# Reshaping a nanobody against RsfS

A tryptophan sits amid tyrosines, a phenylalanine and a leucine on the surface of RsfS, the bacterial ribosomal silencing factor, and this largely aromatic patch is where our nanobody is modelled to dock. Every structure and binding outcome here is a computer prediction, not a measurement.

Target sequence: MNIDKLAQAIEVLTDMKARDGKIIEVGPYCSYADYFVVVSATSTVHAQAMSSALRSLANGSANPEGYNTGQWILNDLGDIVVHIFLQETRSYYQFDKLWSHAPTVAIDFTPGQHQDIHKQVLSM

Starting nanobody: EVQLVESGGGLVQTGDSLRLSCAASGSISRILFMAWFRQAPGKQRELVARVYDNGVINYADFAKVRFTISRDTAKQTVYLQMSSLRPEDTAVYYCAVPSMMGVYWGQGTQVTVSS

Numbering runs sequentially along each chain rather than following an antibody scheme. That tryptophan is the target's Trp99, touched at the outset by the binder's Leu32 in CDR1 and Tyr52 in CDR2. All swaps are in the binder, and each mutant is built on the running best and compared with it.

## Asn54Phe

What does phenylalanine do at position 54 of CDR2? Predicted binding is much weaker. Asn54 hydrogen-bonds to the backbone of target Pro28 and rests against target Tyr29. Phenylalanine cannot make that side-chain bond, which may matter in this version of the loop, but the mutant has no reliable pose to inspect.

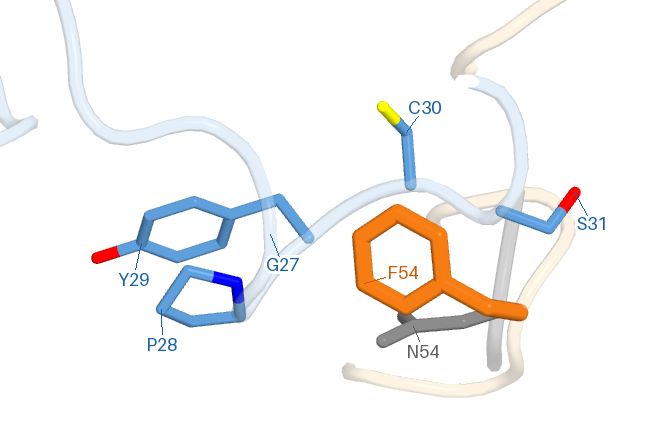
Asn54Phe is overlaid on the earlier pose near target Pro28 and Tyr29, with the old side chain gray, the new one orange and target residues blue. Each close-up shows one of several predicted models, with close polar atoms joined by dashes; the description keeps to bonds found in a majority of the models.

## Asp53Leu and Asn54Leu

How do two leucines fare in CDR2? The pair is expected to reduce affinity sharply, and no convincing complex emerges. Asp53 hydrogen-bonds to target Ser31, including its backbone, and lies against target Cys30 and Tyr32. Leucine side chains can replace neither these bonds nor that of Asn54, though the blame cannot be divided.

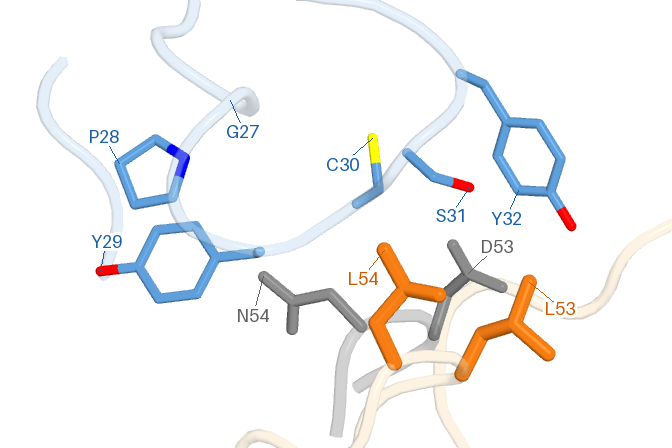
Asp53Leu and Asn54Leu are overlaid on the earlier pose along target Gly27 to Tyr32.

## Leu32Tyr and Phe33Asn

What if CDR1 gains a ring at 32 and gives one up at 33? Predicted binding falls steeply. Leu32 nestles among target Tyr32, Phe36 and Trp99, while Phe33 covers target Leu98. The mutant's placement is uncertain; tyrosine may crowd the aromatic cluster, asparagine may cover the leucine poorly, or both.

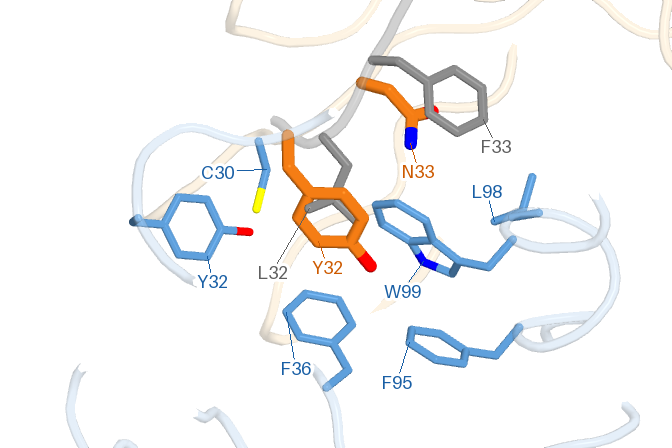
Leu32Tyr and Phe33Asn are shown with target Tyr32, Phe36, Leu98 and Trp99.

## Tyr52Gly

What follows from removing the side chain at CDR2 position 52? Predicted binding is much stronger. Tyr52 lies against target Tyr29, Trp99 and His101 and hydrogen-bonds to the histidine, whereas glycine only grazes Tyr29.

Asn54 loses touch with target Tyr29, but other binder residues move in: Leu32 meets target Cys30, Leu47 meets target His101, and Arg50 meets target Tyr29. The bulky ring may have been keeping its neighbours from settling. This mutant becomes the running best.

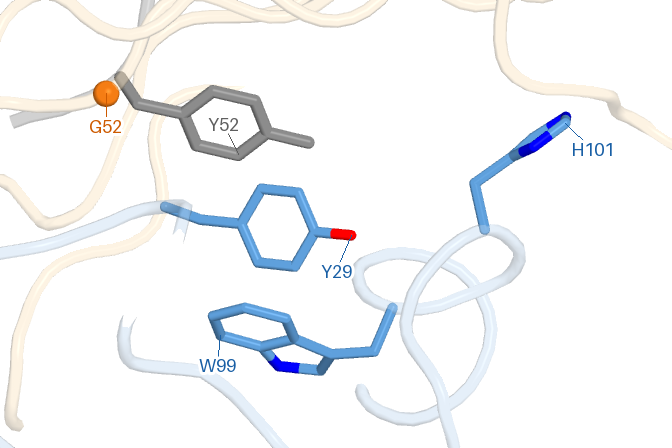
Tyr52Gly is shown with target Tyr29, Trp99 and His101.

## Asn54Phe, with Gly52 in place

How does phenylalanine at 54 behave on this background? The swap is expected to reduce affinity greatly. Asn54 now leans on target Cys30, and with the ring in its place the model finds no dependable docking. The loop as it stands may be unable to accommodate it.

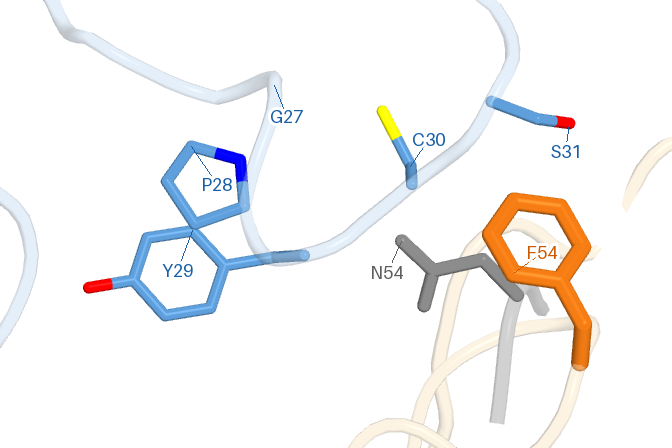
Asn54Phe is overlaid on the earlier pose near target Tyr29, Cys30 and Ser31.

## Asp53Asn

What happens when position 53 keeps its size but loses its charge? Predicted binding is far weaker, with no trustworthy pose. Aspartate accepts hydrogen bonds through both side-chain oxygens, and turning one into a donor nitrogen may upset the pairing with target Ser31 in this loop arrangement.

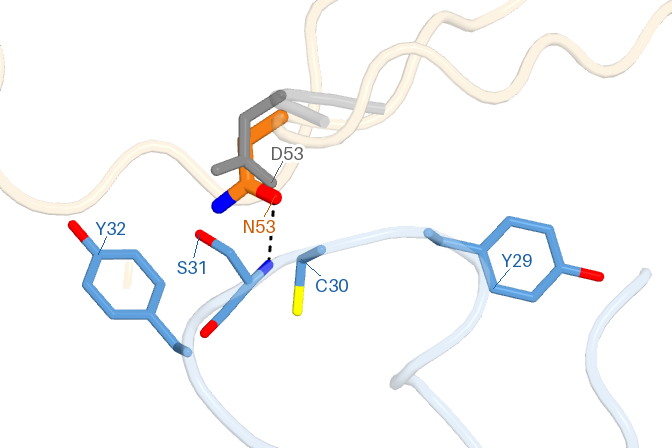
Asp53Asn is shown with target Cys30, Ser31 and Tyr32.

## Arg30Leu

How does leucine compare with arginine at CDR1 position 30? Expected affinity drops sharply. Arg30 lies along target Tyr32 and forms a salt bridge with target Glu65. Leucine has no charge to offer the glutamate, a plausible reason why the mutant cannot be placed with confidence.

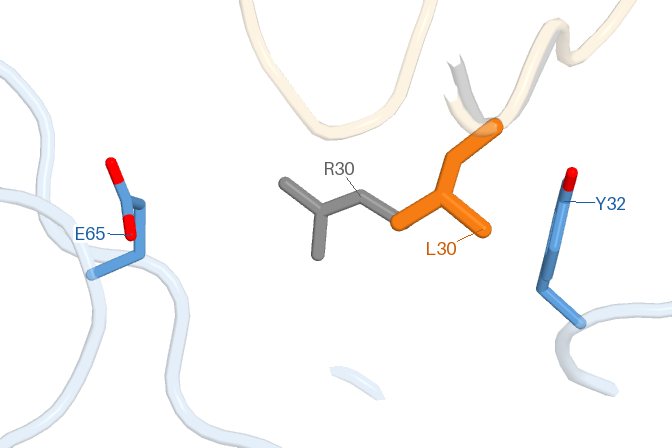
Arg30Leu is shown with target Tyr32 and Glu65.

## Phe33Tyr

What does an added hydroxyl do at position 33? Predicted binding is much weaker. Phe33 sits against target Leu98 and Trp99. Tyrosine keeps Trp99, reaches target His101 and hydrogen-bonds to the Leu98 backbone, but no longer packs against that leucine. The binder's framework Trp105 also loses a hydrogen bond to the backbone of target Tyr93. The new bond apparently fails to repay the disturbed fit.

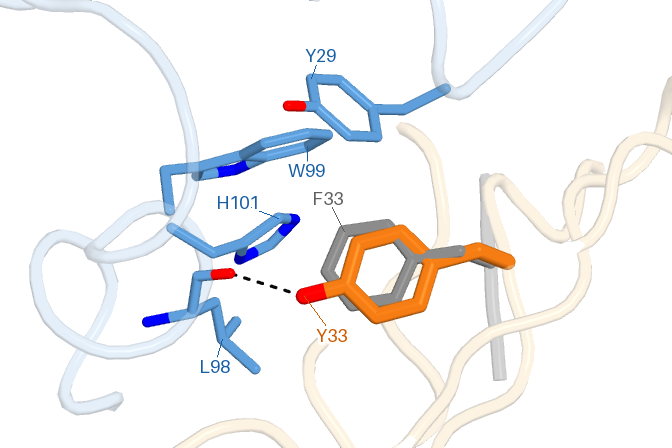
Phe33Tyr is shown with target Leu98, Trp99 and His101.

## Gly102Asn

What comes of adding a side chain at CDR3 position 102? This swap is expected to enhance affinity. Glycine just brushes target Trp72, and asparagine brushes both Trp72 and target Tyr93. Such faint contacts do not explain the gain. Asn102 joins Gly52 in the running best.

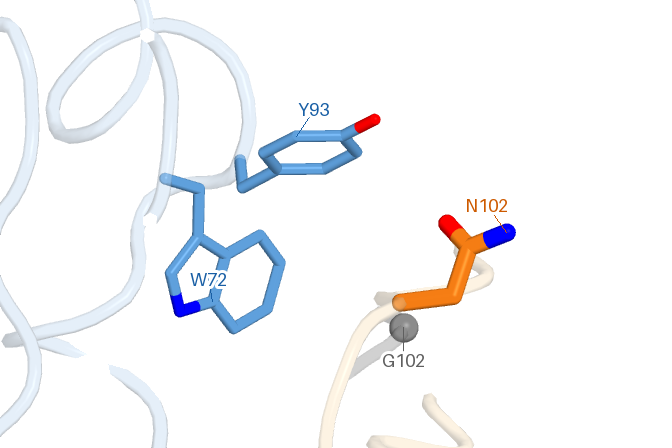
Gly102Asn is shown with target Trp72 and Tyr93.

## Asp53Asn and Asn54Phe

What happens when these two CDR2 swaps arrive together? Predicted binding becomes much stronger. Position 53 gives up its bonds to target Ser31 and its contacts with target Cys30 and Tyr32, forming a backbone-to-backbone hydrogen bond with target Tyr29. Position 54 loses a bond to the target's Pro28 backbone, while its new ring spreads across target Tyr29, Cys30 and Ser31.

Nearby, binder Val56 meets target Pro28, Leu47 meets target Ser100, and Arg50 hydrogen-bonds to that serine's backbone. Each swap alone was predicted to weaken binding, so they seem to cooperate in reseating the loop, although neither was tried singly with Asn102 present. Both enter the running best.

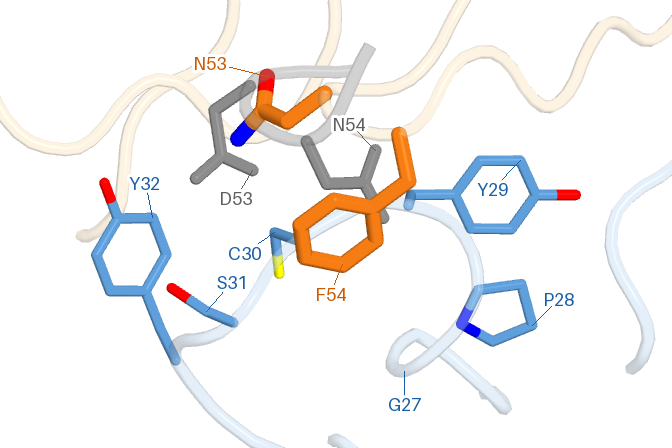
Asp53Asn and Asn54Phe are shown along target Gly27 to Tyr32.

## Pro98Ile

How does isoleucine serve at CDR3 position 98? It is expected to reduce affinity severely, and the docking becomes uncertain. Pro98 rests on target Leu98. Both side chains are nonpolar, so the trouble may be isoleucine's branched shape or the loss of proline's restraint on the loop.

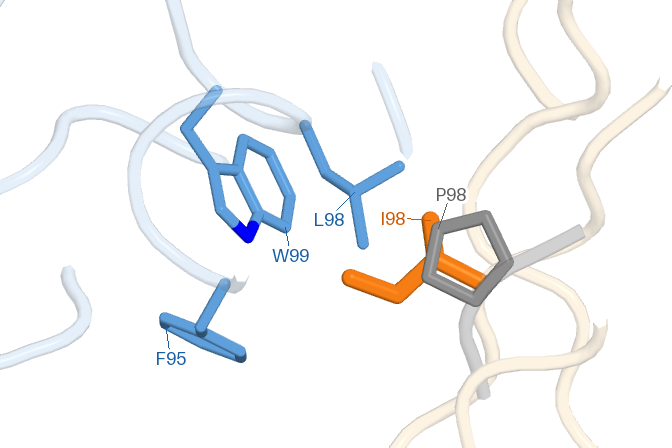
Pro98Ile is shown with target Phe95, Leu98 and Trp99.

## Leu32Ile

What does moving the branch point do at position 32? Predicted binding is essentially unchanged. Isoleucine keeps leucine's contacts with target Cys30, Phe36 and Trp99 while losing target Tyr32. Either aliphatic shape seems to suit the cluster, and the running best retains Leu32.

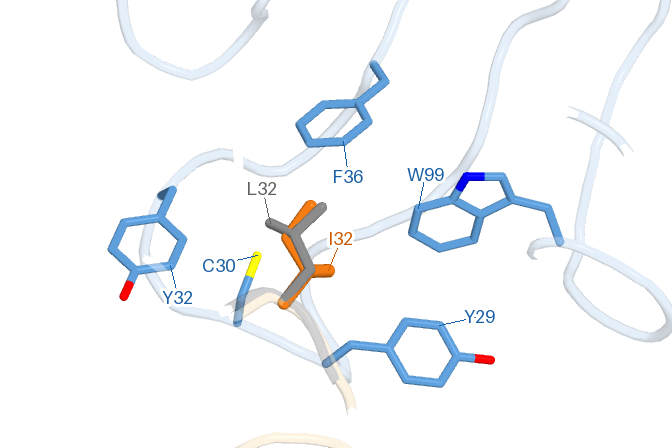
Leu32Ile is shown with target Cys30, Tyr32, Phe36 and Trp99.

## Asn53Met

How does methionine fare at position 53? Predicted binding weakens greatly, and no credible pose remains. Asn53 bonds to target Tyr29 through its backbone, which methionine could also do, so that contact does not explain the result. A short polar side chain may help shape the turn.

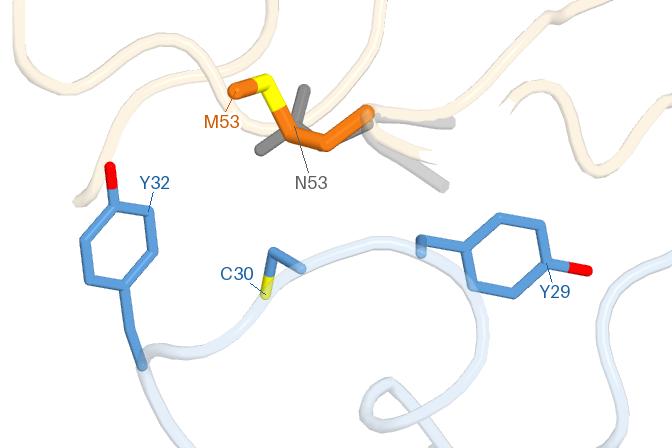
Asn53Met is overlaid on the earlier pose near target Tyr29, Cys30 and Tyr32.

## Asn53Met and Met100Phe

What if Asn53Met is paired with phenylalanine at CDR3 position 100? Expected affinity is far lower, with no settled pose. Met100 fits among target Tyr32, Phe36, Leu74 and Val81, where a rigid ring might adapt less easily. Yet Asn53Met alone causes a large predicted loss, so Phe100 cannot be judged separately.

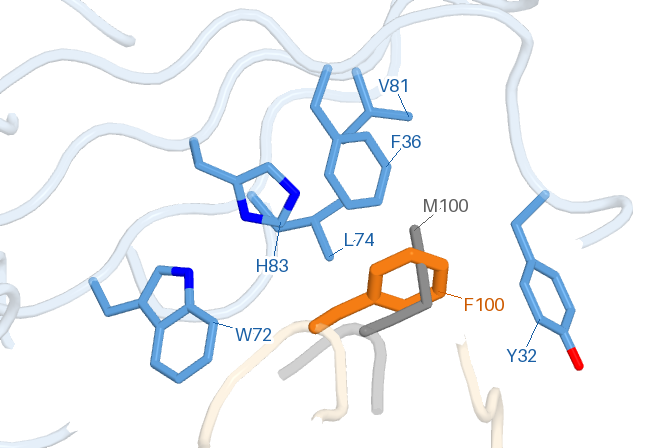
Met100Phe is overlaid on the earlier pose among target Tyr32, Phe36, Leu74 and Val81.

## Arg30Gly and Gly52Asp

What results from removing a side chain in CDR1 and adding one in CDR2? Together the swaps are expected to reduce affinity heavily. Gly30 cannot bridge to target Glu65 or cover target Tyr32, and Asp52 puts a charge where glycine skims target Tyr29. Either could account for the unresolved docking.

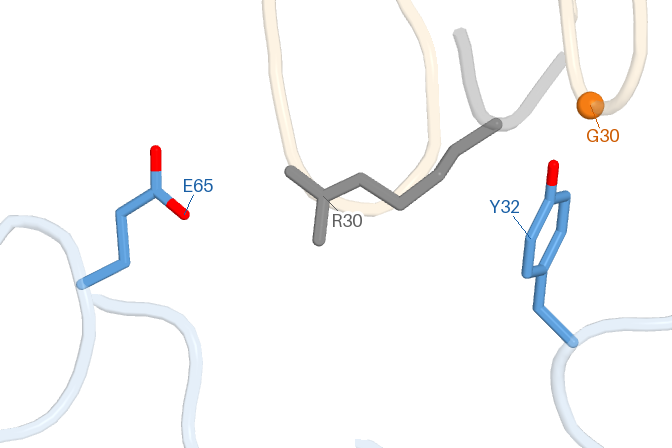
Arg30Gly is shown with target Tyr32 and Glu65.

## Arg30Gln

How does a long, neutral polar residue do at position 30? Predicted binding is much weaker. Glutamine still lies against target Tyr32, but the salt bridge to target Glu65 is gone, and binder Val103 slips off target Trp72. Taken with Arg30Leu, this suggests that arginine's charge and reach matter beyond its packing.

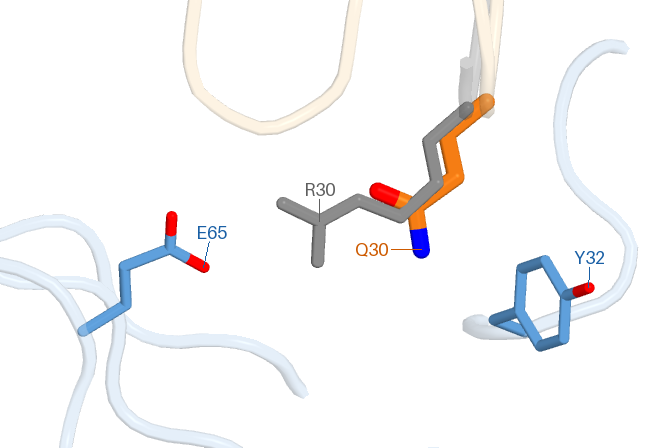
Arg30Gln is shown with target Tyr32 and Glu65.

## Arg30Thr and Arg50Lys

What happens when both arginines change? Predicted binding drops steeply, leaving no reliable complex. Threonine cannot form the salt bridge with target Glu65. In CDR2, Arg50 presses against target Tyr29 and Trp99 and hydrogen-bonds to the backbones of target Leu98 and Ser100. Lysine keeps the charge without the flat, multi-donor tip, but its share of the loss is unknown.

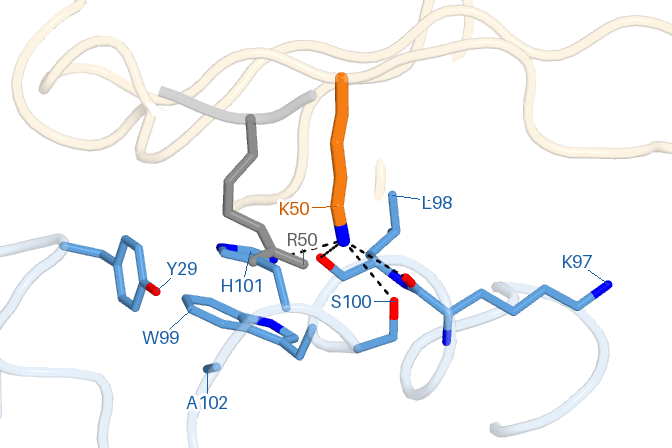
Arg50Lys is shown with target Tyr29, Leu98, Trp99 and Ser100.

## Asn58Thr

What does threonine do at CDR2 position 58? Expected affinity stays about level. Asn58 both hydrogen-bonds to target Tyr29 and packs against it, while threonine keeps only the bond. That bond may be what counts here. The running best keeps Asn58.

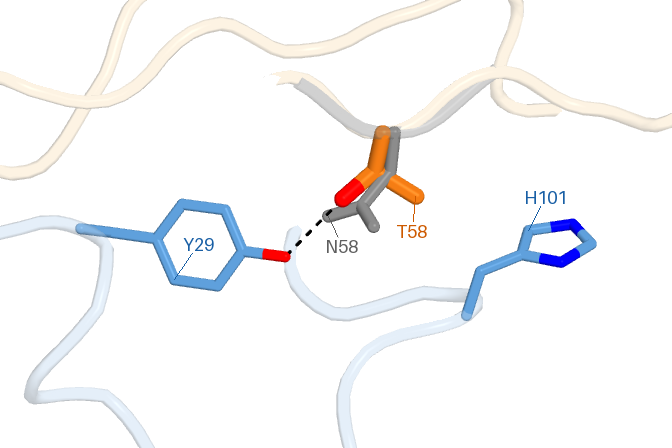
Asn58Thr is shown with target Tyr29 and His101.

## The resulting design

The best design overall carries Tyr52Gly, Asp53Asn, Asn54Phe and Gly102Asn. Its interface is modelled with confidence, and its predicted binding is much stronger than that of the starting nanobody.

Final nanobody: EVQLVESGGGLVQTGDSLRLSCAASGSISRILFMAWFRQAPGKQRELVARVGNFGVINYADFAKVRFTISRDTAKQTVYLQMSSLRPEDTAVYYCAVPSMMNVYWGQGTQVTVSS

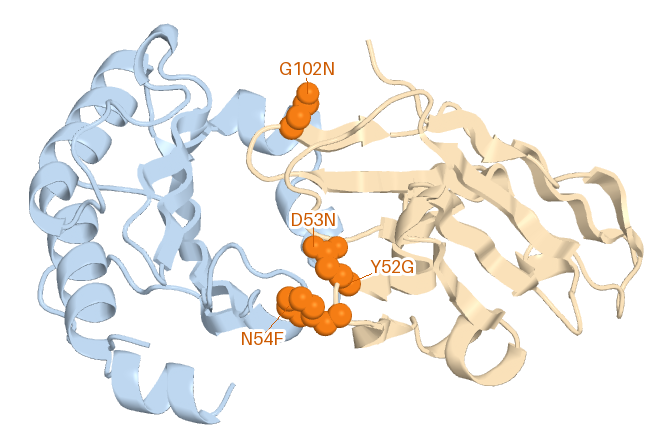
The whole final complex is shown with the target pale blue, the binder pale orange and side chains that differ from the start as orange spheres.

## What RsfS wants from a binder

The predictions favor nonpolar cover for the target's aromatic patch: leucine or isoleucine at binder position 32, phenylalanine at 33 and proline at 98. Binder Met100, Met101 and Val103 extend that cover toward target Val81, Leu74 and Trp72, and framework Phe37 and Trp105 flank target Leu98, though none of these is tested alone.

At the edges, the predictions favor Arg30 opposite target Glu65 and, for unclear reasons, asparagine over glycine at 102. Around target Tyr29, they favor glycine at 52, Asn53 and Phe54 as a pair, and a small hydrogen-bonding residue at 58. Arg50, which bonds to the target's backbone, is prudent to keep.

They argue against a neutral residue at binder position 30, tyrosine at 33 or 52, methionine at 53, isoleucine at 98, and introducing only half of the Asn53 and Phe54 pair.